# What a Glutaminase Surface Asks of a Small Helical Binder

The target is a glutaminase from Gulosibacter, and the sequence shown may be only one domain of it.

Target sequence: MGEAQNHLRAVAAATATQLRAGGVAPEALGEFVAPRRRLLGTRPARIEQVGEVWRLGVLLLRASEPAEFLGAGPSLRAHEPPPILGYTSESARERDELRHAAIRGGFAEGTVVHYASTPLGVIDEASNPVSLRHGAVVVRWAAACSLQQATELESYVRERVDLIATARM

Starting binder, a minibinder of 80 residues: HHFPPPPADGTAEESEAALRRVIREVKEENRDDDGLLYELDLLEAAYVPKIYAMAAAGEPLDWWVPFMSRLHRIVARHEP

In silico complex, binder last:
């Protein structure tokens, strides 16, 4: 019970130490700010920076202390779209609105932003993306991943750290 | 998508070209998915140096299976 949370905390701290020592820069953690009605019109939605993280697949790791794993949400690159002539799909329109929201929140063009993260909460056999499997903390690396297919926490994190460290040399 | 593996006894440049082609094709099919694009950029940036390190060490260029396995896991994460 508390053992899973202690294990997560210990791995988070060790991983953050490792990433800092390796010179791996964190990326922006953003938060969606819904549009608001104002006296002089409507302030449109935006994504504002609220922290820094390393994205480790389905997990985010807070770069601030204390280090903490979060469930990863979506990511985007901030982008001001060109004038709209018509979208071929609703998903394309929604994507462009989110990318533009990051620009409105103060991100520079091209900045990677991770947003809509979630706390991990209680860790049990049914929780996602982190589960308990016979007393071991495991990571479900995709939505369709069964408990049997899940990877032990330290193995998952090691693989993701290797990937990000190599990619950002 | 079905990508043939490059020959293991080819050059590092041939392996890099095959890897970049796979990444480009998956990105083109998924231009609306910034999370997937992020993971694809990361994967490409990690594996190109690995190919050249294998070649410099005189090792067989056996990058394909682990690369494709990781690519499949990344794509599976981003399916609805």
């Amino acid at each position: 019970m508390g053992e899973a949370q202690n294990h997560l905390r210990a791995v988070a701290a060790a991983t953050a130490t490792q990433l800092r020592a390796g010179g791996v820069a964190p990326e922006a953690l953003g938060e969606f700010v819904a549009p608001r009605r104002r006296l002089l019109g409507t302030r449109p939605a935006r994504i504002e920076q609220v922290g820094e993280v390393w994205r480790l697949g389905v997990l985010l790791l807070r770069a601030s202390e204390p280090a903490e794993f979060l469930g990863a949400g979506p990511s985007l690159r901030a982008h001001e779209p060109p004038p709209i002539l018509g979208y071929t799909s609703e998903s394309a329109r929604e994507r462009d609105e989110l990318r533009h929201a990051a620009i409105r929140g103060g991100f520079a063009e091209g900045t990677v932003v991770h947003y809509a993260s979630t706390p991990l909460g209680v860790i049990d056999e049914a929780s996602n993306p982190v589960s308990l499997r016979h007393g071991a903390v495991v990571v479900r690396w995709a939505a369709a991943c069964s408990l049997q297919q899940a990877t032990e926490l330290e193995s998952y994190v090691r693989e993701r750290v290797d990937l990000i460290a190599t990619a950002r040399m | 998508h079905h990508f043939p593996p490059p020959p293991a006894d080819g050059t590092a440049e041939e392996s890099e070209a095959a890897l970049r082609r796979v990444i480009r094709e998956v990105k083109e099919e998924n231009r609306d998915d910034d999370g997937l694009l992020y993971e694809l950029d990361l994967l490409e940036a990690a594996y190109v140096p690995k190919i050249y390190a294998m070649a410099a060490a005189g090792e067989p260029l056996d990058w394909w299976v682990p690369f494709m396995s990781r690519l499949h896991r990344i794509v599976a994460r981003h399916e609805p």

Every structure and every binding effect described here was computed, and none was measured.

## Helix 2 and the loop before it

For this binder, substituting leucine 42 to tyrosine and alanine 45 to glycine was predicted to hinder binding severely. Both residues sit on helix 2. In the starting design, Leu42 lay against the target's Leu163, Ile164 and Ala167, and Ala45 also touched Ala167. The model could not place the double mutant with any confidence, so there are no new contacts to read. Tyrosine is bulkier than leucine and glycine tends to loosen a helix, so either change could be responsible; the pair does not say which. The starting design remained the working design.

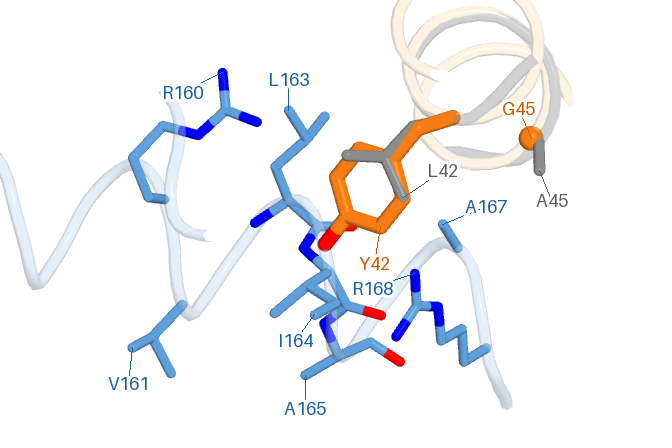
Close-up of leucine 42 to tyrosine and alanine 45 to glycine, modelled onto the earlier pose, with the old side chains in gray, the new ones in orange and target residues, including Leu163, Ile164 and Ala167, in blue. In every panel, a dashed line is a polar contact in that particular model; a bond that most other predictions lack is treated as absent in the text.

Applied to this binder, aspartate 32 to serine with aspartate 34 to alanine was predicted to be strongly detrimental to binding the target. Asp32, in the loop before helix 2, formed a salt bridge with the target's Arg95 and packed on Ala92. Asp34, at the start of the helix, paired with Arg99 and rested on Leu76. The mutant had no reliable placement. The likely reason is charge: two acids facing two arginines were replaced by side chains that carry none. The working design stayed as it was.

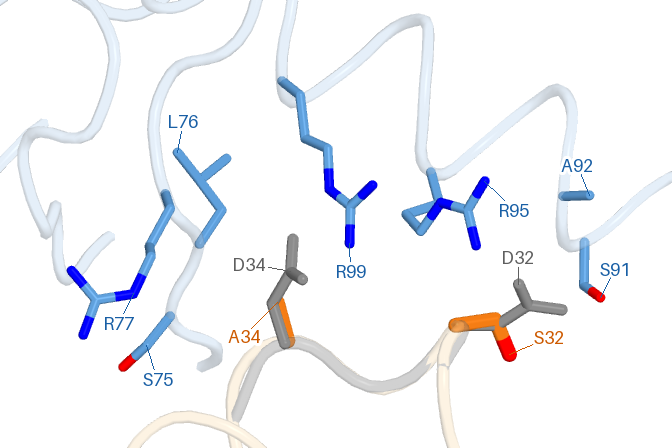
Close-up of aspartate 32 to serine and aspartate 34 to alanine, modelled onto the earlier pose, near target residues Leu76, Ala92, Arg95 and Arg99.

Introducing tyrosine 38 to phenylalanine and glutamate 39 to methionine into the binder sharply decreased its predicted affinity for the target. Tyr38, on helix 2, had hydrogen bonds to the target's Glu27 and Arg168 and packed among Glu27, Arg55, Val112 and His114. Its neighbor Glu39 made salt bridges with Arg55 and Arg160. No dependable pose emerged for the mutant. Methionine cannot pair with arginines as glutamate does, which may account for much of the loss, but phenylalanine also gave up a hydroxyl, and the two effects were not separated. The mutant was set aside.

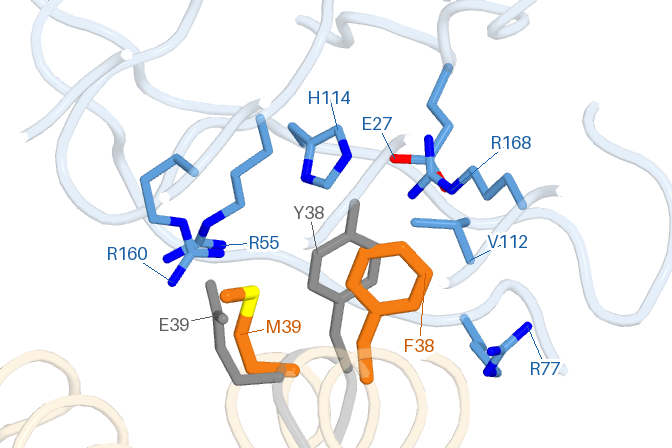
Close-up of tyrosine 38 to phenylalanine and glutamate 39 to methionine, modelled onto the earlier pose, near target residues Glu27, Arg55, Arg160 and Arg168.

Arginine 31 to alanine and tyrosine 38 to tryptophan, applied to this binder, yielded what was predicted to be a much looser binder of the target. Arg31, in the loop, touched the target only through its backbone, with a hydrogen bond to Arg95. Tyr38 had the polar and packing contacts already described. Once again the model settled on no convincing arrangement. Tryptophan is larger than tyrosine and may not have fitted, but that is a guess, and the contacts do not divide the blame between the two substitutions. The working design did not change.

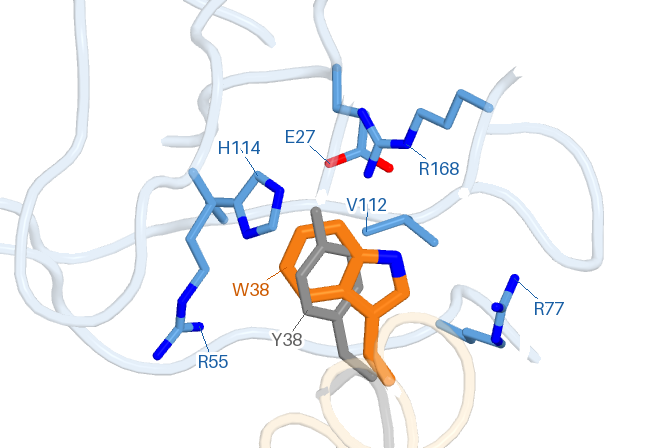
Close-up of tyrosine 38 to tryptophan, modelled onto the earlier pose, near target residues Glu27, Arg55, Val112, His114 and Arg168.

## Arginine 73 on helix 3

Applied to the working design, arginine 73 to tyrosine was predicted to disfavor binding strongly. Arg73 lies on helix 3, where it packed on the target's Trp141 and formed a salt bridge with Glu159. The tyrosine mutant could not be docked with confidence. A rigid aromatic ring may be awkward in a place that had held a flexible chain, but the old contacts alone do not establish the cause. Arginine stayed at 73.

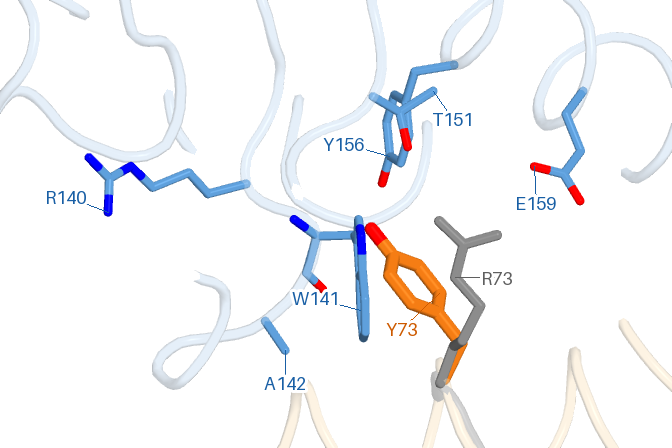
Close-up of arginine 73 to tyrosine, modelled onto the earlier pose, near target residues Trp141, Tyr156 and Glu159.

## Residue 38 among the target's arginines

For this binder, substituting tyrosine 38 to aspartate was predicted to help binding. The tyrosine's contacts with Glu27, Arg168, Val112 and His114 disappeared, and Asp38 instead made salt bridges with the target's Arg55 and Arg77. Nearby, the backbone of Asp32 gained hydrogen bonds to Arg95 and Arg99, and the side chain of Asp34 gained one to the backbone of the target's Arg77. There were costs: Arg31 lost its backbone hydrogen bond, Asp41 its salt bridge with Arg77, and Leu42 its contact with Ala167. The simplest inference is that a compact negative charge suits this arginine-rich patch. This mutant became the working design.

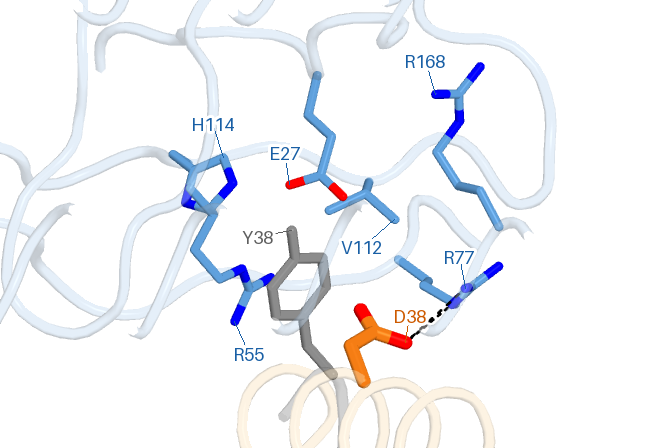
Close-up of tyrosine 38 to aspartate, near target residues Glu27, Arg55, Arg77 and Arg168.

## The far end of helix 3

Applied to this binder, arginine 77 to glutamine was predicted to be beneficial for binding the target. The binder's Arg77 reached the backbone of the target's Ala72 and Gly73 and packed on Val58 and Ala142, but it also sat close to the target's Arg55, a like charge. Gln77 hydrogen-bonded to the backbone of Gly57 and packed on Gly57 and Val58. Elsewhere, a backbone hydrogen bond from the binder's Gly35 to Arg55 was lost. Relief from the repulsion between the two arginines probably contributed. The glutamine was carried forward.

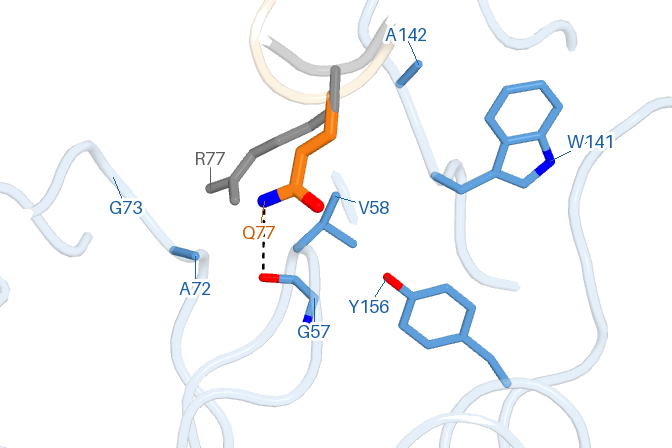
Close-up of arginine 77 to glutamine, near target residues Gly57, Val58, Ala72, Gly73 and Ala142.

## The acids of helix 2

Introducing aspartate 34 to glutamate and glutamate 39 to isoleucine into the binder greatly decreased its predicted affinity for the target. By now Asp34 paired with Arg99, hydrogen-bonded to the backbone of the target's Arg77 and packed on Leu76, while Glu39 paired with Arg160 and packed on Arg55. The mutant's position on the target was left unresolved. Glutamate keeps the charge at 34 but is longer, whereas isoleucine removes the charge at 39, so the second change is the readier suspect, though not a proven one. The working design held.

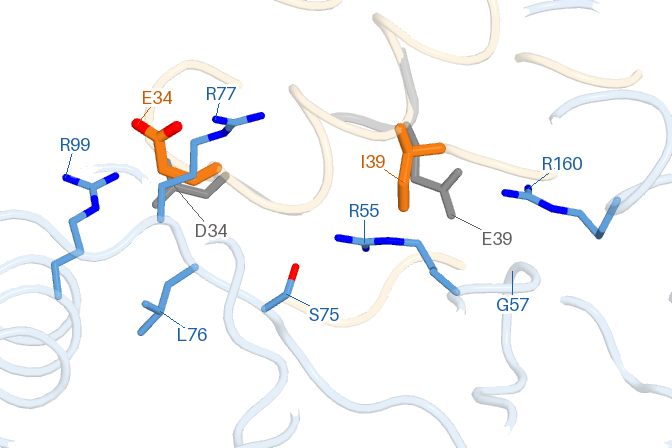
Close-up of aspartate 34 to glutamate and glutamate 39 to isoleucine, modelled onto the earlier pose, near target residues Leu76, Arg77, Arg99, Arg55 and Arg160.

Glutamate 39 to alanine, applied to this binder, yielded what was predicted to be a much looser binder of the target. This substitution was made alone, so the effect belongs to position 39. The salt bridge with Arg160 and the packing on Arg55 had no counterpart in a trustworthy new pose. Alanine is short and uncharged, and it probably left these arginines without a partner. Glu39 was kept.

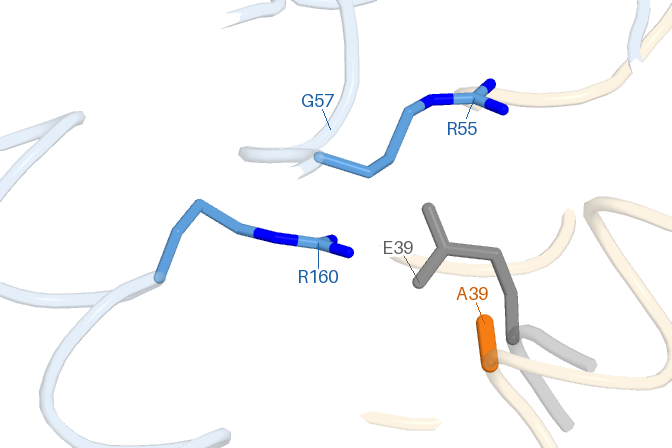
Close-up of glutamate 39 to alanine, near target residues Arg55, Gly57 and Arg160.

## The end of helix 2 and its neighbor on helix 3

Applied to the working design, proline 49 to lysine with arginine 70 to leucine was predicted to favor binding. Pro49, on helix 2, had made only marginal contact with the target's Thr166. Lys49 packed on Thr166 and Met169, and its side chain hydrogen-bonded to the backbone of Ala167 and Met169. On helix 3, Arg70 had a salt bridge with Glu159; Leu70 gave that up but packed on Glu159 and Leu163. Asp38 lost its salt bridge with Arg55, and Arg73 came near the like-charged Arg160. The longer reach of lysine is a plausible source of the gain, but the two substitutions came together and share the credit. This mutant became the working design.

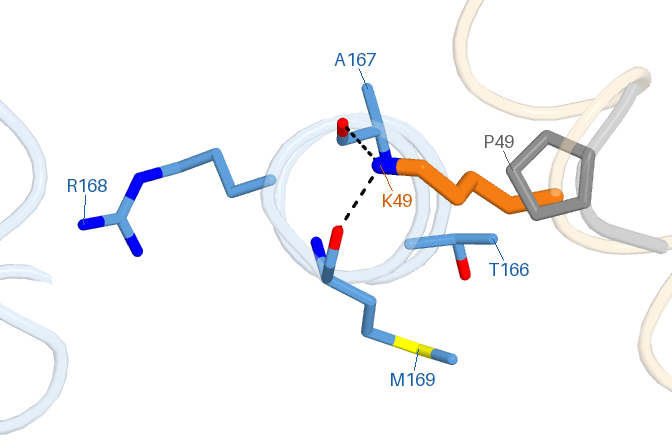
Close-up of proline 49 to lysine, near target residues Thr166, Ala167, Arg168 and Met169.

## Probing the middle and end of helix 2

For this binder, substituting leucine 42 to lysine was predicted to be binding-neutral. Leucine's packing on Leu163 and Ile164 gave way to a salt bridge with the target's Glu27 and contact with Ala167. Around it, the binder's Leu43 picked up Leu163, while Ala46 lost that residue and His72 lost Trp141. A new charge pair may have offset the lost greasy contact. The working design kept its leucine.

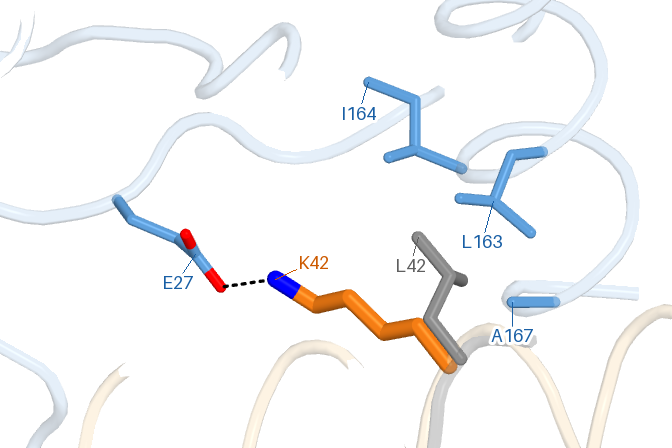
Close-up of leucine 42 to lysine, near target residues Glu27, Leu163, Ile164 and Ala167.

Applied to this binder, lysine 49 to isoleucine was predicted to be neutral for binding the target. Isoleucine still packed on Thr166 and Met169 but lost the hydrogen bonds to the backbone of Ala167 and Met169. Those bonds therefore seem to add little beyond the packing. Lys49 stayed.

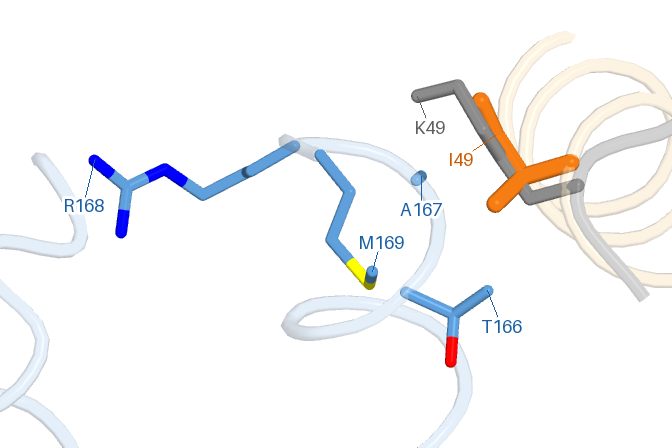
Close-up of lysine 49 to isoleucine, near target residues Thr166, Ala167 and Met169.

Introducing glutamate 39 to asparagine and leucine 70 to phenylalanine into the binder left its predicted affinity for the target about unchanged. Glu39's salt bridges with Arg55 and Arg160 were reduced to a hydrogen bond from Asn39 to Arg55. Phe70 kept leucine's contacts with Glu159 and Leu163 and added Arg160. Asp38 also regained its salt bridge with Arg55. Asparagine may suffice because it remains polar, or the other changes may have compensated; the pair cannot tell. Neither substitution was carried forward.

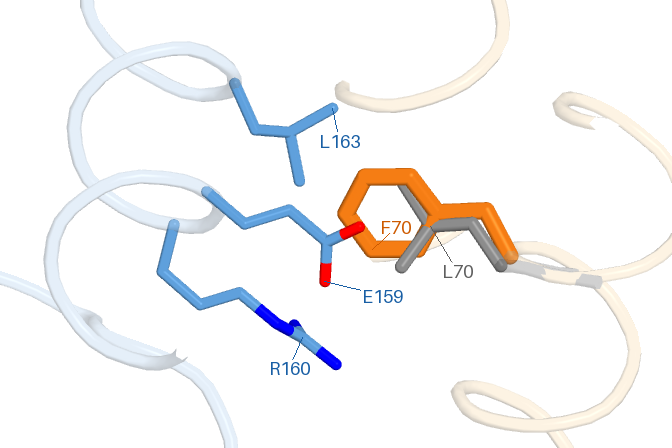
Close-up of leucine 70 to phenylalanine, near target residues Glu159, Arg160 and Leu163.

Lysine 49 to arginine, applied to this binder, yielded a predicted binder of the target roughly equivalent to the working design. Arg49 preserved the packing on Thr166 and Met169 and the hydrogen bonds to the backbone of Ala167 and Met169, and added contact with Ala167. One long, positively charged chain had replaced another, which fits the small effect. Lysine was retained.

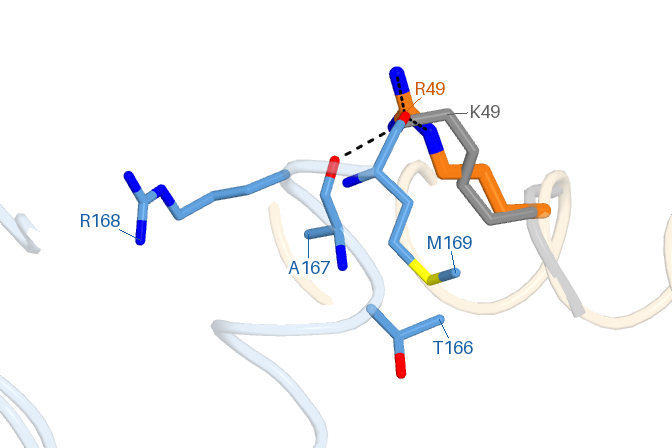
Close-up of lysine 49 to arginine, near target residues Thr166, Ala167 and Met169.

## Position 73 revisited

Applied to the working design, arginine 73 to isoleucine was predicted to be binding-neutral. Ile73 still packed on Trp141 but lost the salt bridge with Glu159, along with the arginine's awkward closeness to Arg160. Those two losses may roughly cancel. Losing the charge is thus not enough to explain the tyrosine result, although that mutant was built on an earlier design. Arg73 remained.

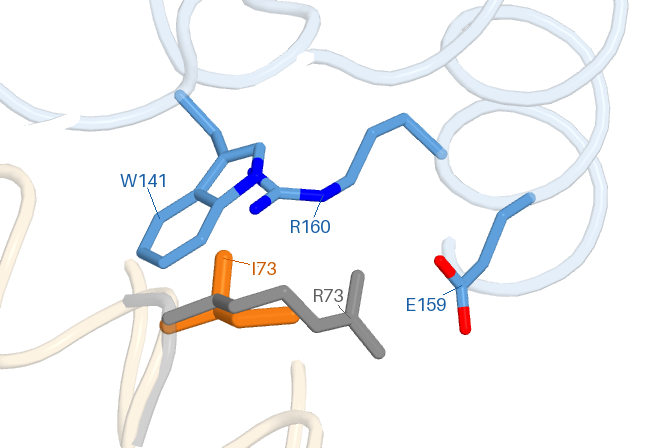
Close-up of arginine 73 to isoleucine, near target residues Trp141, Glu159 and Arg160.

## The design that came through

The best design overall was the one carrying aspartate 38, glutamine 77, lysine 49 and leucine 70. It was predicted to bind far better than the starting design, with a confidently modelled interface.

Final binder: HHFPPPPADGTAEESEAALRRVIREVKEENRDDDGLLDELDLLEAAYVKKIYAMAAAGEPLDWWVPFMSLLHRIVAQHEP

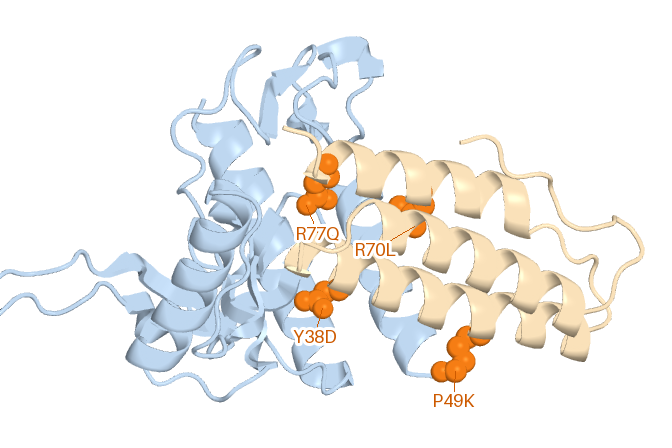
The whole final complex, with the target in pale blue, the binder in pale orange and the side chains that differ from the start as orange spheres.

## What this target wants from a binder

The predictions favor acids at the start of helix 2 and in the loop before it, facing the target's Arg55, Arg77, Arg95, Arg99 and Arg160. Glutamate at 39 has the clearest support, since alanine alone was costly there; asparagine was tolerated, but only alongside phenylalanine 70. Aspartate at 38 was favored over tyrosine. Aspartates at 32 and 34 look valuable, though they were only ever changed in company.

Further along helix 2, position 42 accepted leucine or lysine, while tyrosine failed only in combination with glycine 45. Position 49 seems to want a side chain long enough to cover Thr166 and Met169, whether lysine, arginine or isoleucine. On helix 3, a greasy residue at 70 suits Leu163, with leucine and phenylalanine both seen in pairs. Position 73 took arginine or isoleucine against Trp141, but not tyrosine in the one design where it was tried. At 77, neutral glutamine was favored over arginine.

What the predictions advise against is stripping the acids that face the arginines, above all Glu39, and placing a positive charge close to Arg55.